# A minibinder for the cell wall hydrolase SleB domain-containing protein of Paracoccus litorisediminis

Target sequence: MLIMRPLEIVLSLFLTSGVDPAQYTPADALCLTRVVYHEARGESLKGQKAVAHVVLNRAEDDRYPDDVCAVTKQPAQFAPQVRRKPGRVDEPEAFKRAAKAALGAMAGETDPTHGATHFYAPKGGTRPGWARKMRVAAVVGGHKFLKGRR

Starting binder sequence: ELEVVEYESGLPEEYLKKLKEKNPNFRRTFENAKKDGARVEIVGNTLYIEMPKEAYEKYKDKLEIYKAWIDDIARLLREFEEEERR

The two are predicted to dock like this:
Amino acid sequence: MLIMRPLEIVLSLFLTSGVDPAQYTPADALCLTRVVYHEARGESLKGQKAVAHVVLNRAEDDRYPDDVCAVTKQPAQFAPQVRRKPGRVDEPEAFKRAAKAALGAMAGETDPTHGATHFYAPKGGTRPGWARKMRVAAVVGGHKFLKGRR
Amino acid sequence: ELEVVEYESGLPEEYLKKLKEKNPNFRRTFENAKKDGARVEIVGNTLYIEMPKEAYEKYKDKLEIYKAWIDDIARLLREFEEEERR
């Protein structure tokens, strides 16, 4: 049985991608892929790109770190697994799909969230208090994506 | 007069070749540099570039970006290999 390491999956795809080397690093790609995998691996490609775009939108927003990896590691923002050391992934093919979605977003593919900086899964519990102060910019799969009010 | 850049990467040869041959941004940059007289060759893990001095001045900042990018990939590979041996 072949076991693909998360880094090998991301690098194999990153090297042939349209990602601008002046804008994003390979480390950015790995960090972003891990968010997409842990937050959206069961979602469609569009839904996974949507989650990826939230992270990228934050990195371009002055209220957040401008480094993708720093955004992904902010406390209490994403699944705890994102902040831990990379390990083997349970679902390598799902991780590869997450990497494709992340790299597509980094390469400038259309943002289905229209600039959202937040998301949550309504099915997973009660609406977060912060969502009351924001507007829903998109609904993709099992996630609502939100941005600041006008 | 030619400027010669010799860059020994930390990458396995197949990664460096894939980058040169299949990465859209790399390919576009080096195709444009070839129009300006550059020659690019890979031997093992080393990238050799010869170009007229005027072309070098035009592309040197991009070359530094690509070198930093390649260095980052090599660093990540080393760190993951060291963690796996643990």

All structures and binding outcomes described here were predicted computationally, and none was measured.

## The binder's helices and the target's N-terminal region

The p.Leu76Ile substitution, in the binder's third helix, had essentially no effect on predicted binding. Isoleucine lay against the target's Leu7, Pro26 and Ala27, just as leucine had, so this nonpolar patch seemed indifferent to where the side chain branched. The starting design remained the current lead.

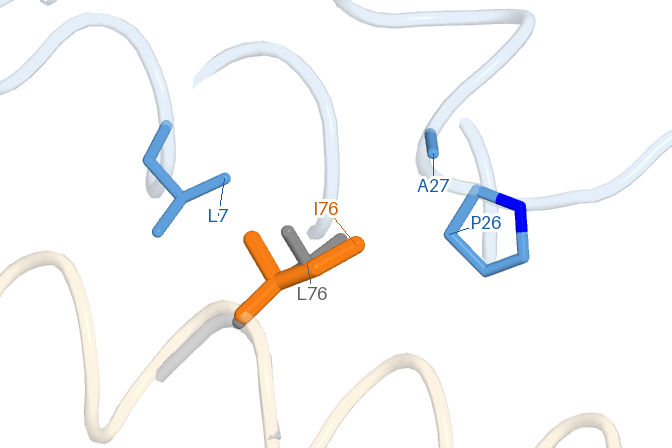
The p.Leu76Ile site beside target Leu7, Pro26 and Ala27, with the old side chain gray, the new one orange and the target's residues blue. These views use one predicted model apiece and draw its polar contacts as dashes; only those that persist from model to model count as bonds in the text.

With p.Tyr15Gly, in the binder's first helix, predicted binding worsened. The tyrosine had covered target Leu11 and Leu15, and without it the binder could not be placed reliably. Glycine offers no side chain to those leucines and tends to destabilize helices, and either effect could have contributed.

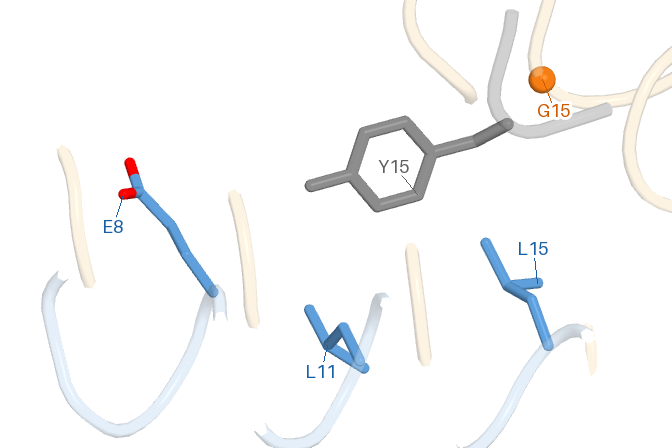
The p.Tyr15Gly site with target Glu8, Leu11 and Leu15.

Against the current lead, the p.Leu76Gln design roughly tied on predicted affinity and was not kept. Glutamine gave up target Leu7, stayed against Pro26 and Ala27, and hydrogen-bonded to the Ala27 backbone. Elsewhere, binder Asn25 and Ile65 lost their packing on target Pro21. The new polar bond may have offset these losses.

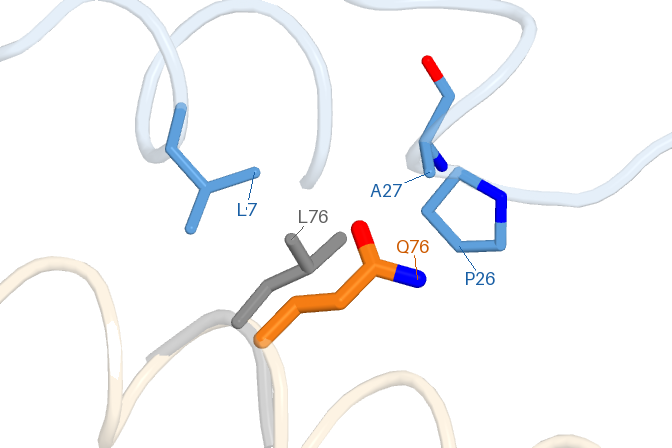
The p.Leu76Gln site with target Leu7, Pro26 and Ala27.

When the binder received both p.Asn23Tyr, in the loop after its first helix, and p.Ile65Phe, in its third helix, predicted affinity fell. Asn23 had touched target Leu15 and hydrogen-bonded to its backbone, while Ile65 had rested on target Pro21 and Ala22. The pair gave no trustworthy model of the complex. Either a lost hydrogen bond or crowding by the rings was plausible, but the two substitutions could not be separated.

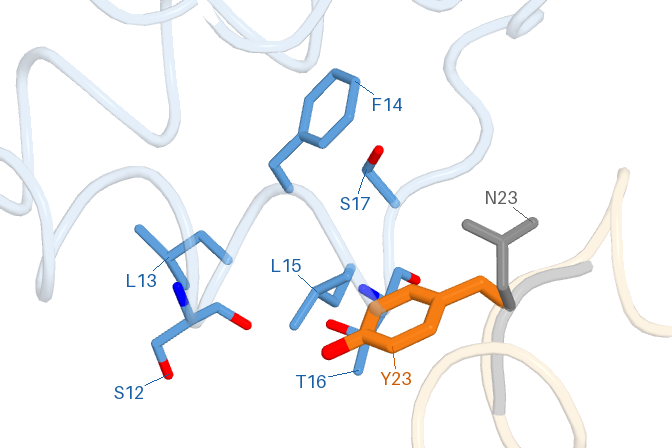
The p.Asn23Tyr variant laid onto the earlier design's pose, with target residues Ser12 through Ser17.

The p.Glu81Phe substitution, late in the third helix, left predicted binding about the same. The glutamate had no consistent partner on the target, and phenylalanine only grazed target Glu8. A ring at this distance probably buried too little surface to matter.

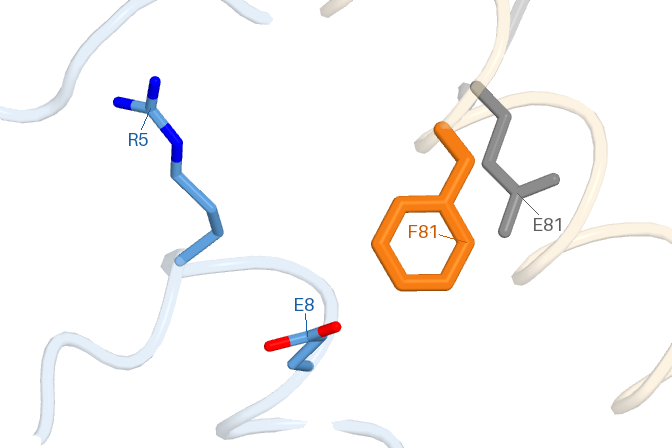
The p.Glu81Phe site with target Arg5 and Glu8.

Back in the first helix, with p.Tyr15Met, predicted binding held. Methionine kept the contact with target Leu15 but not with Leu11, and binder Trp69 gained a hydrogen bond to the backbone of target Tyr24. Taken with the glycine result, this suggested that position 15 needed a sizeable hydrophobic side chain, though not necessarily a ring.

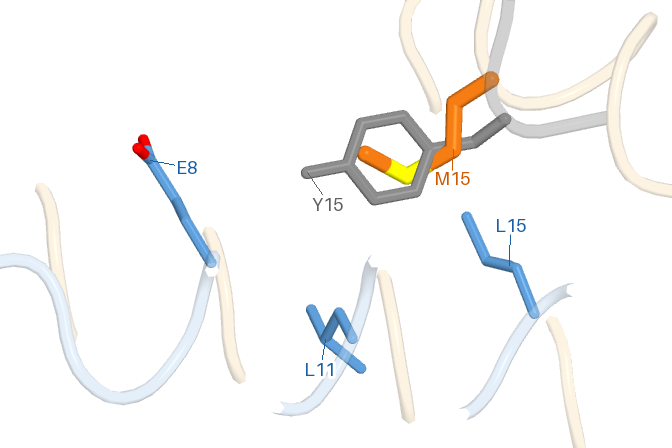
The p.Tyr15Met site with target Glu8, Leu11 and Leu15.

The p.Pro24Ala design, altered at the start of the binder's second helix, lost to the current lead on predicted affinity. Proline had sat against target Ser17, whereas the alanine variant had no dependable placement. So small a contact hardly explained the loss; proline's rigid backbone may also have set the turn between binder Asn23 and Asn25, both of which bonded to the target's main chain.

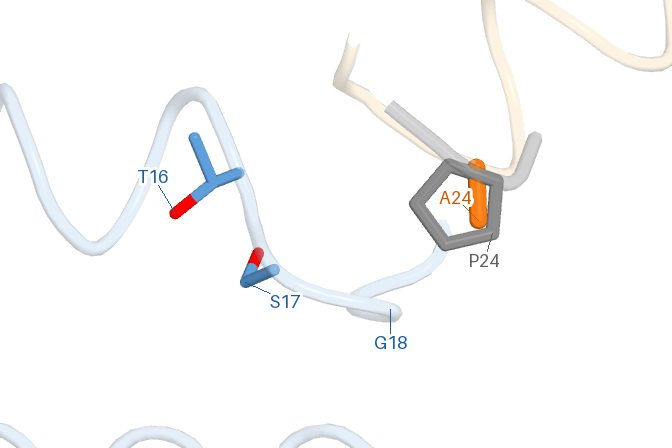
The p.Pro24Ala site with target Thr16, Ser17 and Gly18.

## The third helix and the surface around target Pro26

Modifying the third helix with p.Trp69Tyr lowered predicted affinity. Tryptophan had spanned target Phe14, Pro21 and Pro26, and with tyrosine the binding mode became uncertain. Proline rings pack well against aromatic faces, and the broad indole probably bridged these residues in a way that a smaller ring could not.

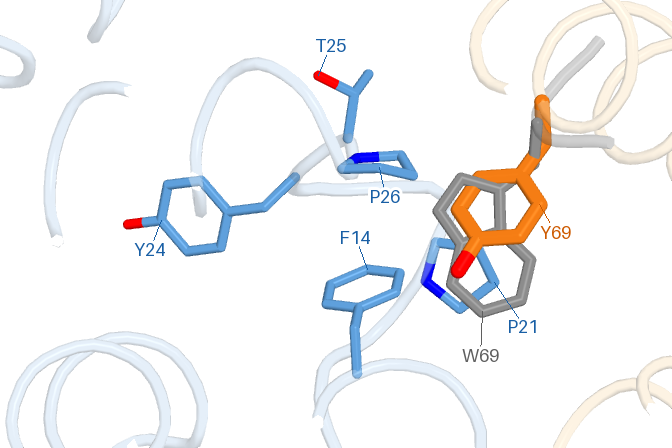
The p.Trp69Tyr site with target Phe14, Pro21, Tyr24, Thr25 and Pro26.

One turn along that helix, p.Asp72Glu improved predicted binding. Aspartate had merely touched target Pro26. Glutamate kept that contact and added hydrogen bonds to target Thr25 and the Ala27 backbone. Pro26 and Ala27 begin a target helix, where exposed backbone NH groups welcome a carboxylate, and the extra methylene apparently brought the charge within reach. This design became the current lead.

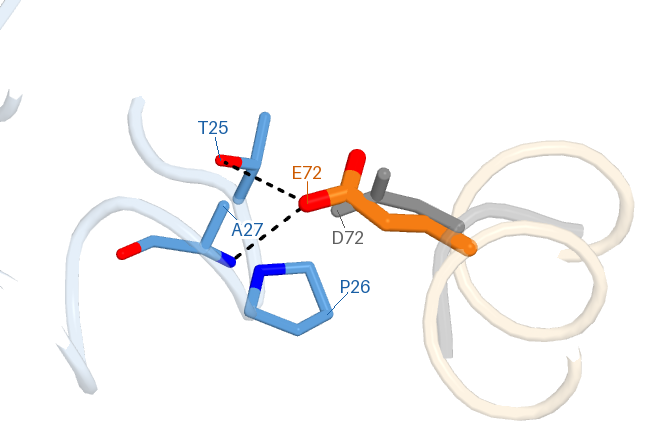
The p.Asp72Glu site with target Thr25, Pro26 and Ala27.

For p.Leu76Glu, made on that new background, predicted binding worsened. Leucine's packing on target Leu7, Pro26 and Ala27 gave way to a complex that could not be modelled with confidence. Since neutral glutamine had been tolerated earlier, charge was the likely problem: the carboxylate would have faced a nonpolar patch, only one turn from binder Glu72.

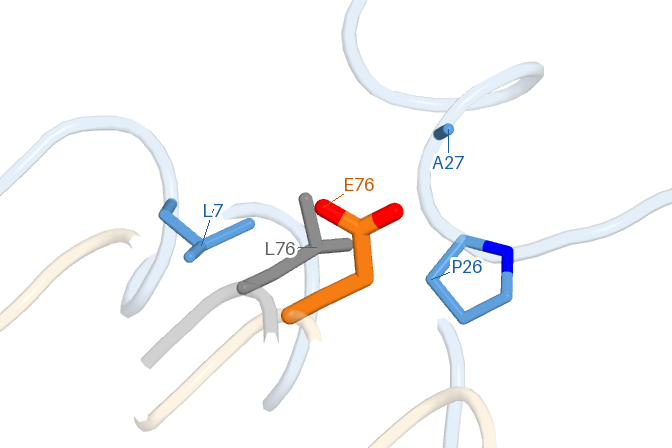
The p.Leu76Glu site with target Leu7, Pro26 and Ala27.

Compared with the current lead, p.Glu84Tyr, near the end of the third helix, lost on predicted affinity. Glutamate had both touched target Arg5 and formed a salt bridge with it. Tyrosine lay against Arg5 and Pro6, but the added packing apparently did not make up for the missing charge pair.

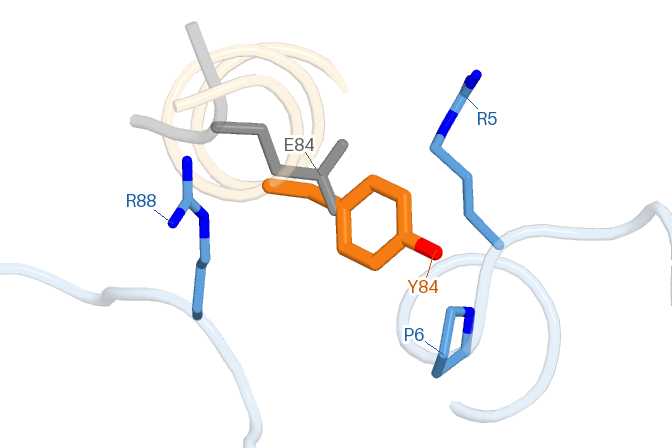
The p.Glu84Tyr site, with the old binder laid onto the new pose, beside target Arg5, Pro6 and Arg88.

With p.Pro24Leu in the second helix and p.Glu72Leu in the third, predicted affinity fell sharply. In the current lead, Pro24 had touched target Ser17 and Gly18, and Glu72 had bonded to target Thr25 and Ala27. No credible arrangement emerged for the double variant. Leucine supplies neither proline's rigidity nor glutamate's hydrogen bonds, though the share of each loss was unknown.

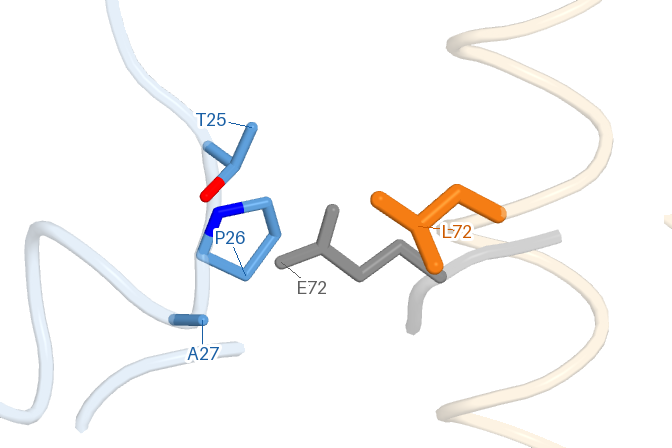
The p.Glu72Leu site with target Thr25, Pro26 and Ala27.

The p.Leu76Phe substitution weakened predicted binding. The ring reached the same target residues as leucine, Leu7, Pro26 and Ala27, but distant contacts shifted. Binder Lys18 gained packing on target Leu15 and lost a hydrogen bond to Ser12, binder Asn25 lost its bond to the Gly18 backbone, and binder Ile65 left Pro21. The bulkier side chain may have nudged the whole binder out of its seat.

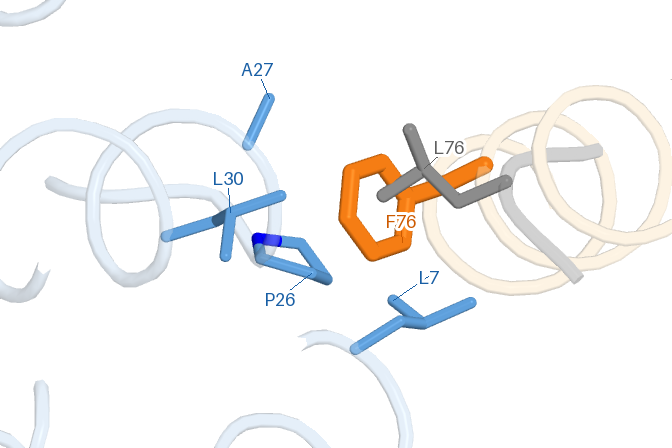
The p.Leu76Phe site with target Leu7, Pro26, Ala27 and Leu30.

With the charge reversal p.Glu72Lys, predicted binding became far worse. No reliable complex remained in which to trace the former contacts with target Thr25, Pro26 and Ala27. Lysine cannot accept hydrogen bonds, and its positive charge is ill suited to the start of a helix, which fitted the idea that this site favored a long acidic side chain.

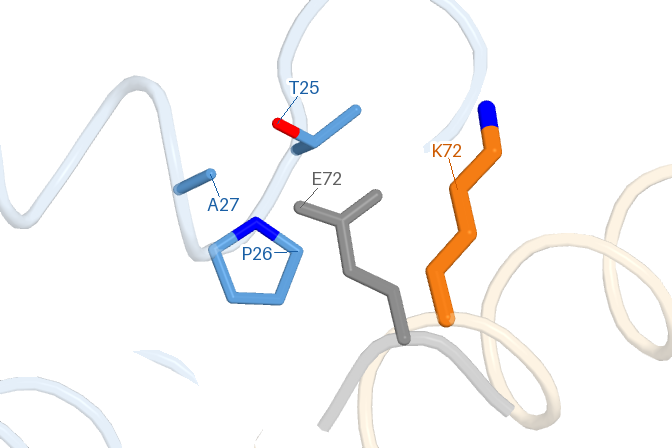
The p.Glu72Lys site with target Thr25, Pro26 and Ala27.

## The target's Ser17–Pro21 loop and the neighboring helical surface

The p.Asn25Gln design, changed in the second helix, trailed the current lead on predicted affinity. Asparagine had hydrogen-bonded to the backbone of target Gly18 and Val19; glutamine did neither and only rested on Pro21. Backbone partners demand precise geometry, and the longer side chain probably carried the amide past them.

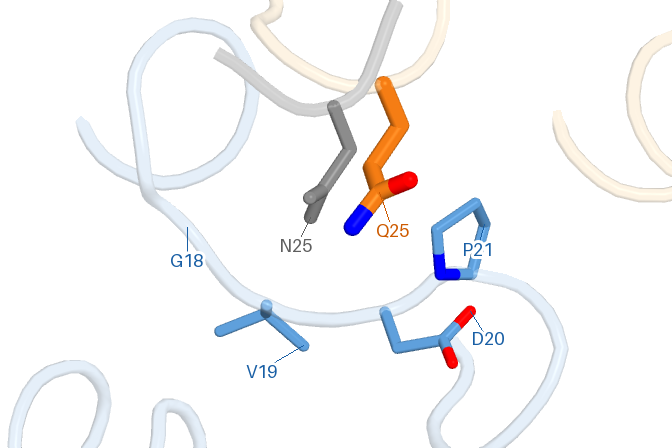
The p.Asn25Gln site with target Gly18, Val19, Asp20 and Pro21.

When p.Pro24Ala was combined with p.Leu76Asn, predicted affinity dropped steeply. The binder's proline had contacted target Ser17 and Gly18, and its leucine Leu7, Pro26 and Ala27, but the variant could not be positioned convincingly. Alanine alone had already been unfavorable in the starting design. The short, polar asparagine may have added to the damage, but it was never tested by itself.

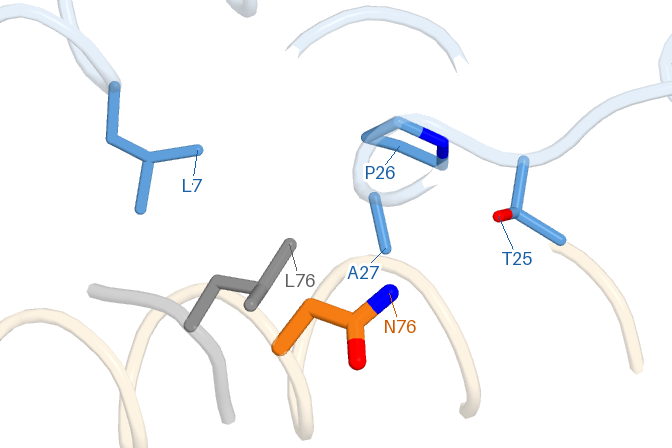
The p.Leu76Asn site with target Leu7, Thr25, Pro26 and Ala27.

On its own, p.Pro24Gln weakened predicted binding. Glutamine made no lasting contact where proline had met target Ser17 and Gly18, and binder Lys18 lost its hydrogen bond to target Ser12. Small, hydrophobic and polar replacements had now all appeared in poorer designs, consistent with a need for proline's particular shape.

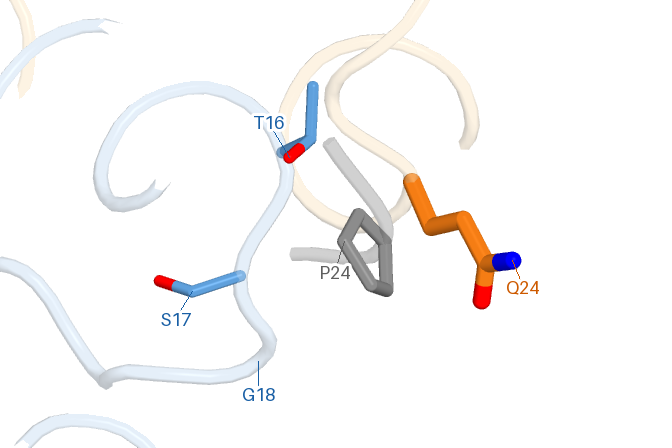
The p.Pro24Gln site with target Thr16, Ser17 and Gly18.

For p.Ile73Met, in the middle of the third helix, predicted binding improved. Methionine touched the same target residues as isoleucine: Leu11, Leu15 and Pro26. Nearby, binder Tyr15 gained packing on target Leu11 and binder Lys18 on Leu15, while binder Pro24 lost touch with Gly18. The flexible, unbranched side chain may have let this hydrophobic cluster settle more closely. The design became the current lead, carrying p.Asp72Glu with it.

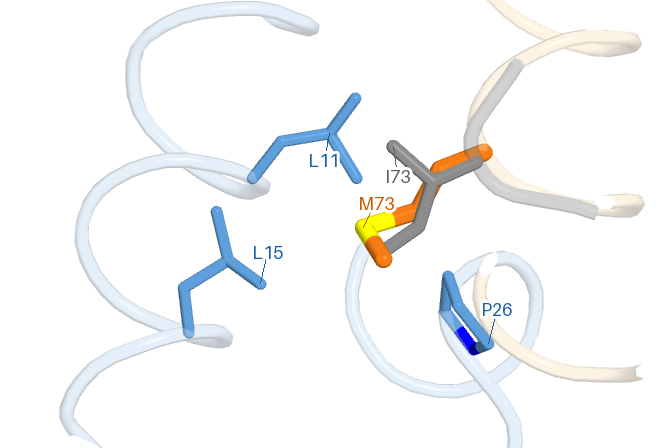
The p.Ile73Met site with target Leu11, Leu15 and Pro26.

Against that lead, the design pairing p.Asn25His in the second helix with p.Phe80Asp in the third won on predicted affinity and was kept. Like asparagine, histidine bonded to the backbone of target Gly18 and touched Pro21; it lost the Val19 bond but added packing on Gly18 and Asp20. Phe80 had lain against target Arg5, Leu7 and Pro86. Aspartate gave up Pro86, kept the other contacts and formed a salt bridge with Arg5. Both the ring's fit to the loop and the new charge pair were plausible benefits, but neither was isolated.

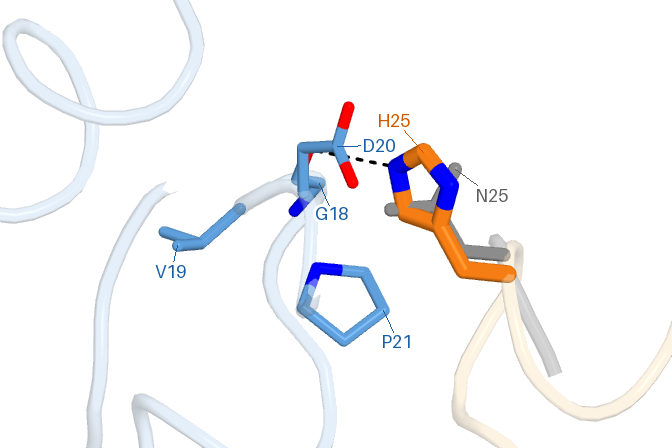
The p.Asn25His site with target Gly18, Val19, Asp20 and Pro21.

## The complete interface

That last design was the best overall. It carried p.Asn25His, p.Asp72Glu, p.Ile73Met and p.Phe80Asp, had a confidently modelled interface, and was predicted to bind far better than the starting design.

Final binder sequence: ELEVVEYESGLPEEYLKKLKEKNPHFRRTFENAKKDGARVEIVGNTLYIEMPKEAYEKYKDKLEIYKAWIDEMARLLREDEEEERR

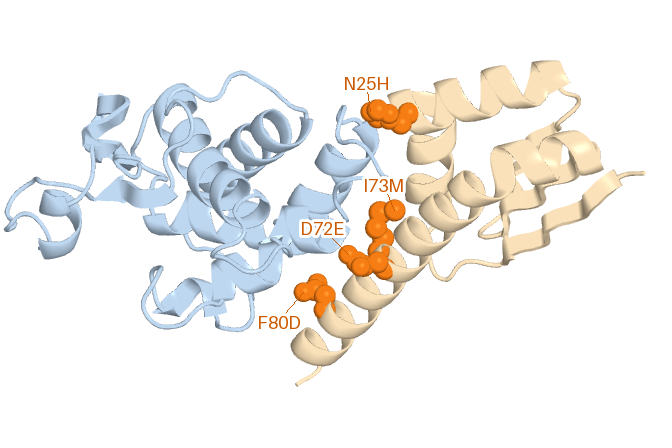
The whole final complex, with the target pale blue, the binder pale orange and the side chains that differ from the start shown as orange spheres.

The predictions favored a hydrophobic center over the target's Leu7, Leu11, Phe14, Leu15, Pro21 and Pro26. On the binder, that meant tryptophan rather than tyrosine at 69, methionine over isoleucine at 73, and tyrosine or methionine, but not glycine, at 15. Position 76 accepted medium-sized, uncharged leucine, isoleucine or glutamine, whereas glutamate and bulky phenylalanine were disfavored.

Around that center, the predictions favored accurately placed polar groups. Glutamate at binder position 72 reached target Thr25 and the Ala27 backbone; aspartate did less well, and lysine far worse. Along the target's loop, the preferred designs kept binder Asn23 and Pro24, with asparagine or histidine at 25 bonding to the Gly18 backbone. Replacing the proline or putting glutamine at 25 were changes to avoid.

At the end of the third helix, the models favored acidic partners for the target's basic residues. Binder Glu84 and Asp80 paired with target Arg5, and binder Glu83 with target Lys85, although only Glu84 was tested alone and binder Arg86 still sat near the like-charged Lys85. Aromatic side chains at this edge brought no predicted benefit at 81 and a loss at 84, where the salt bridge appeared to be worth more than extra packing.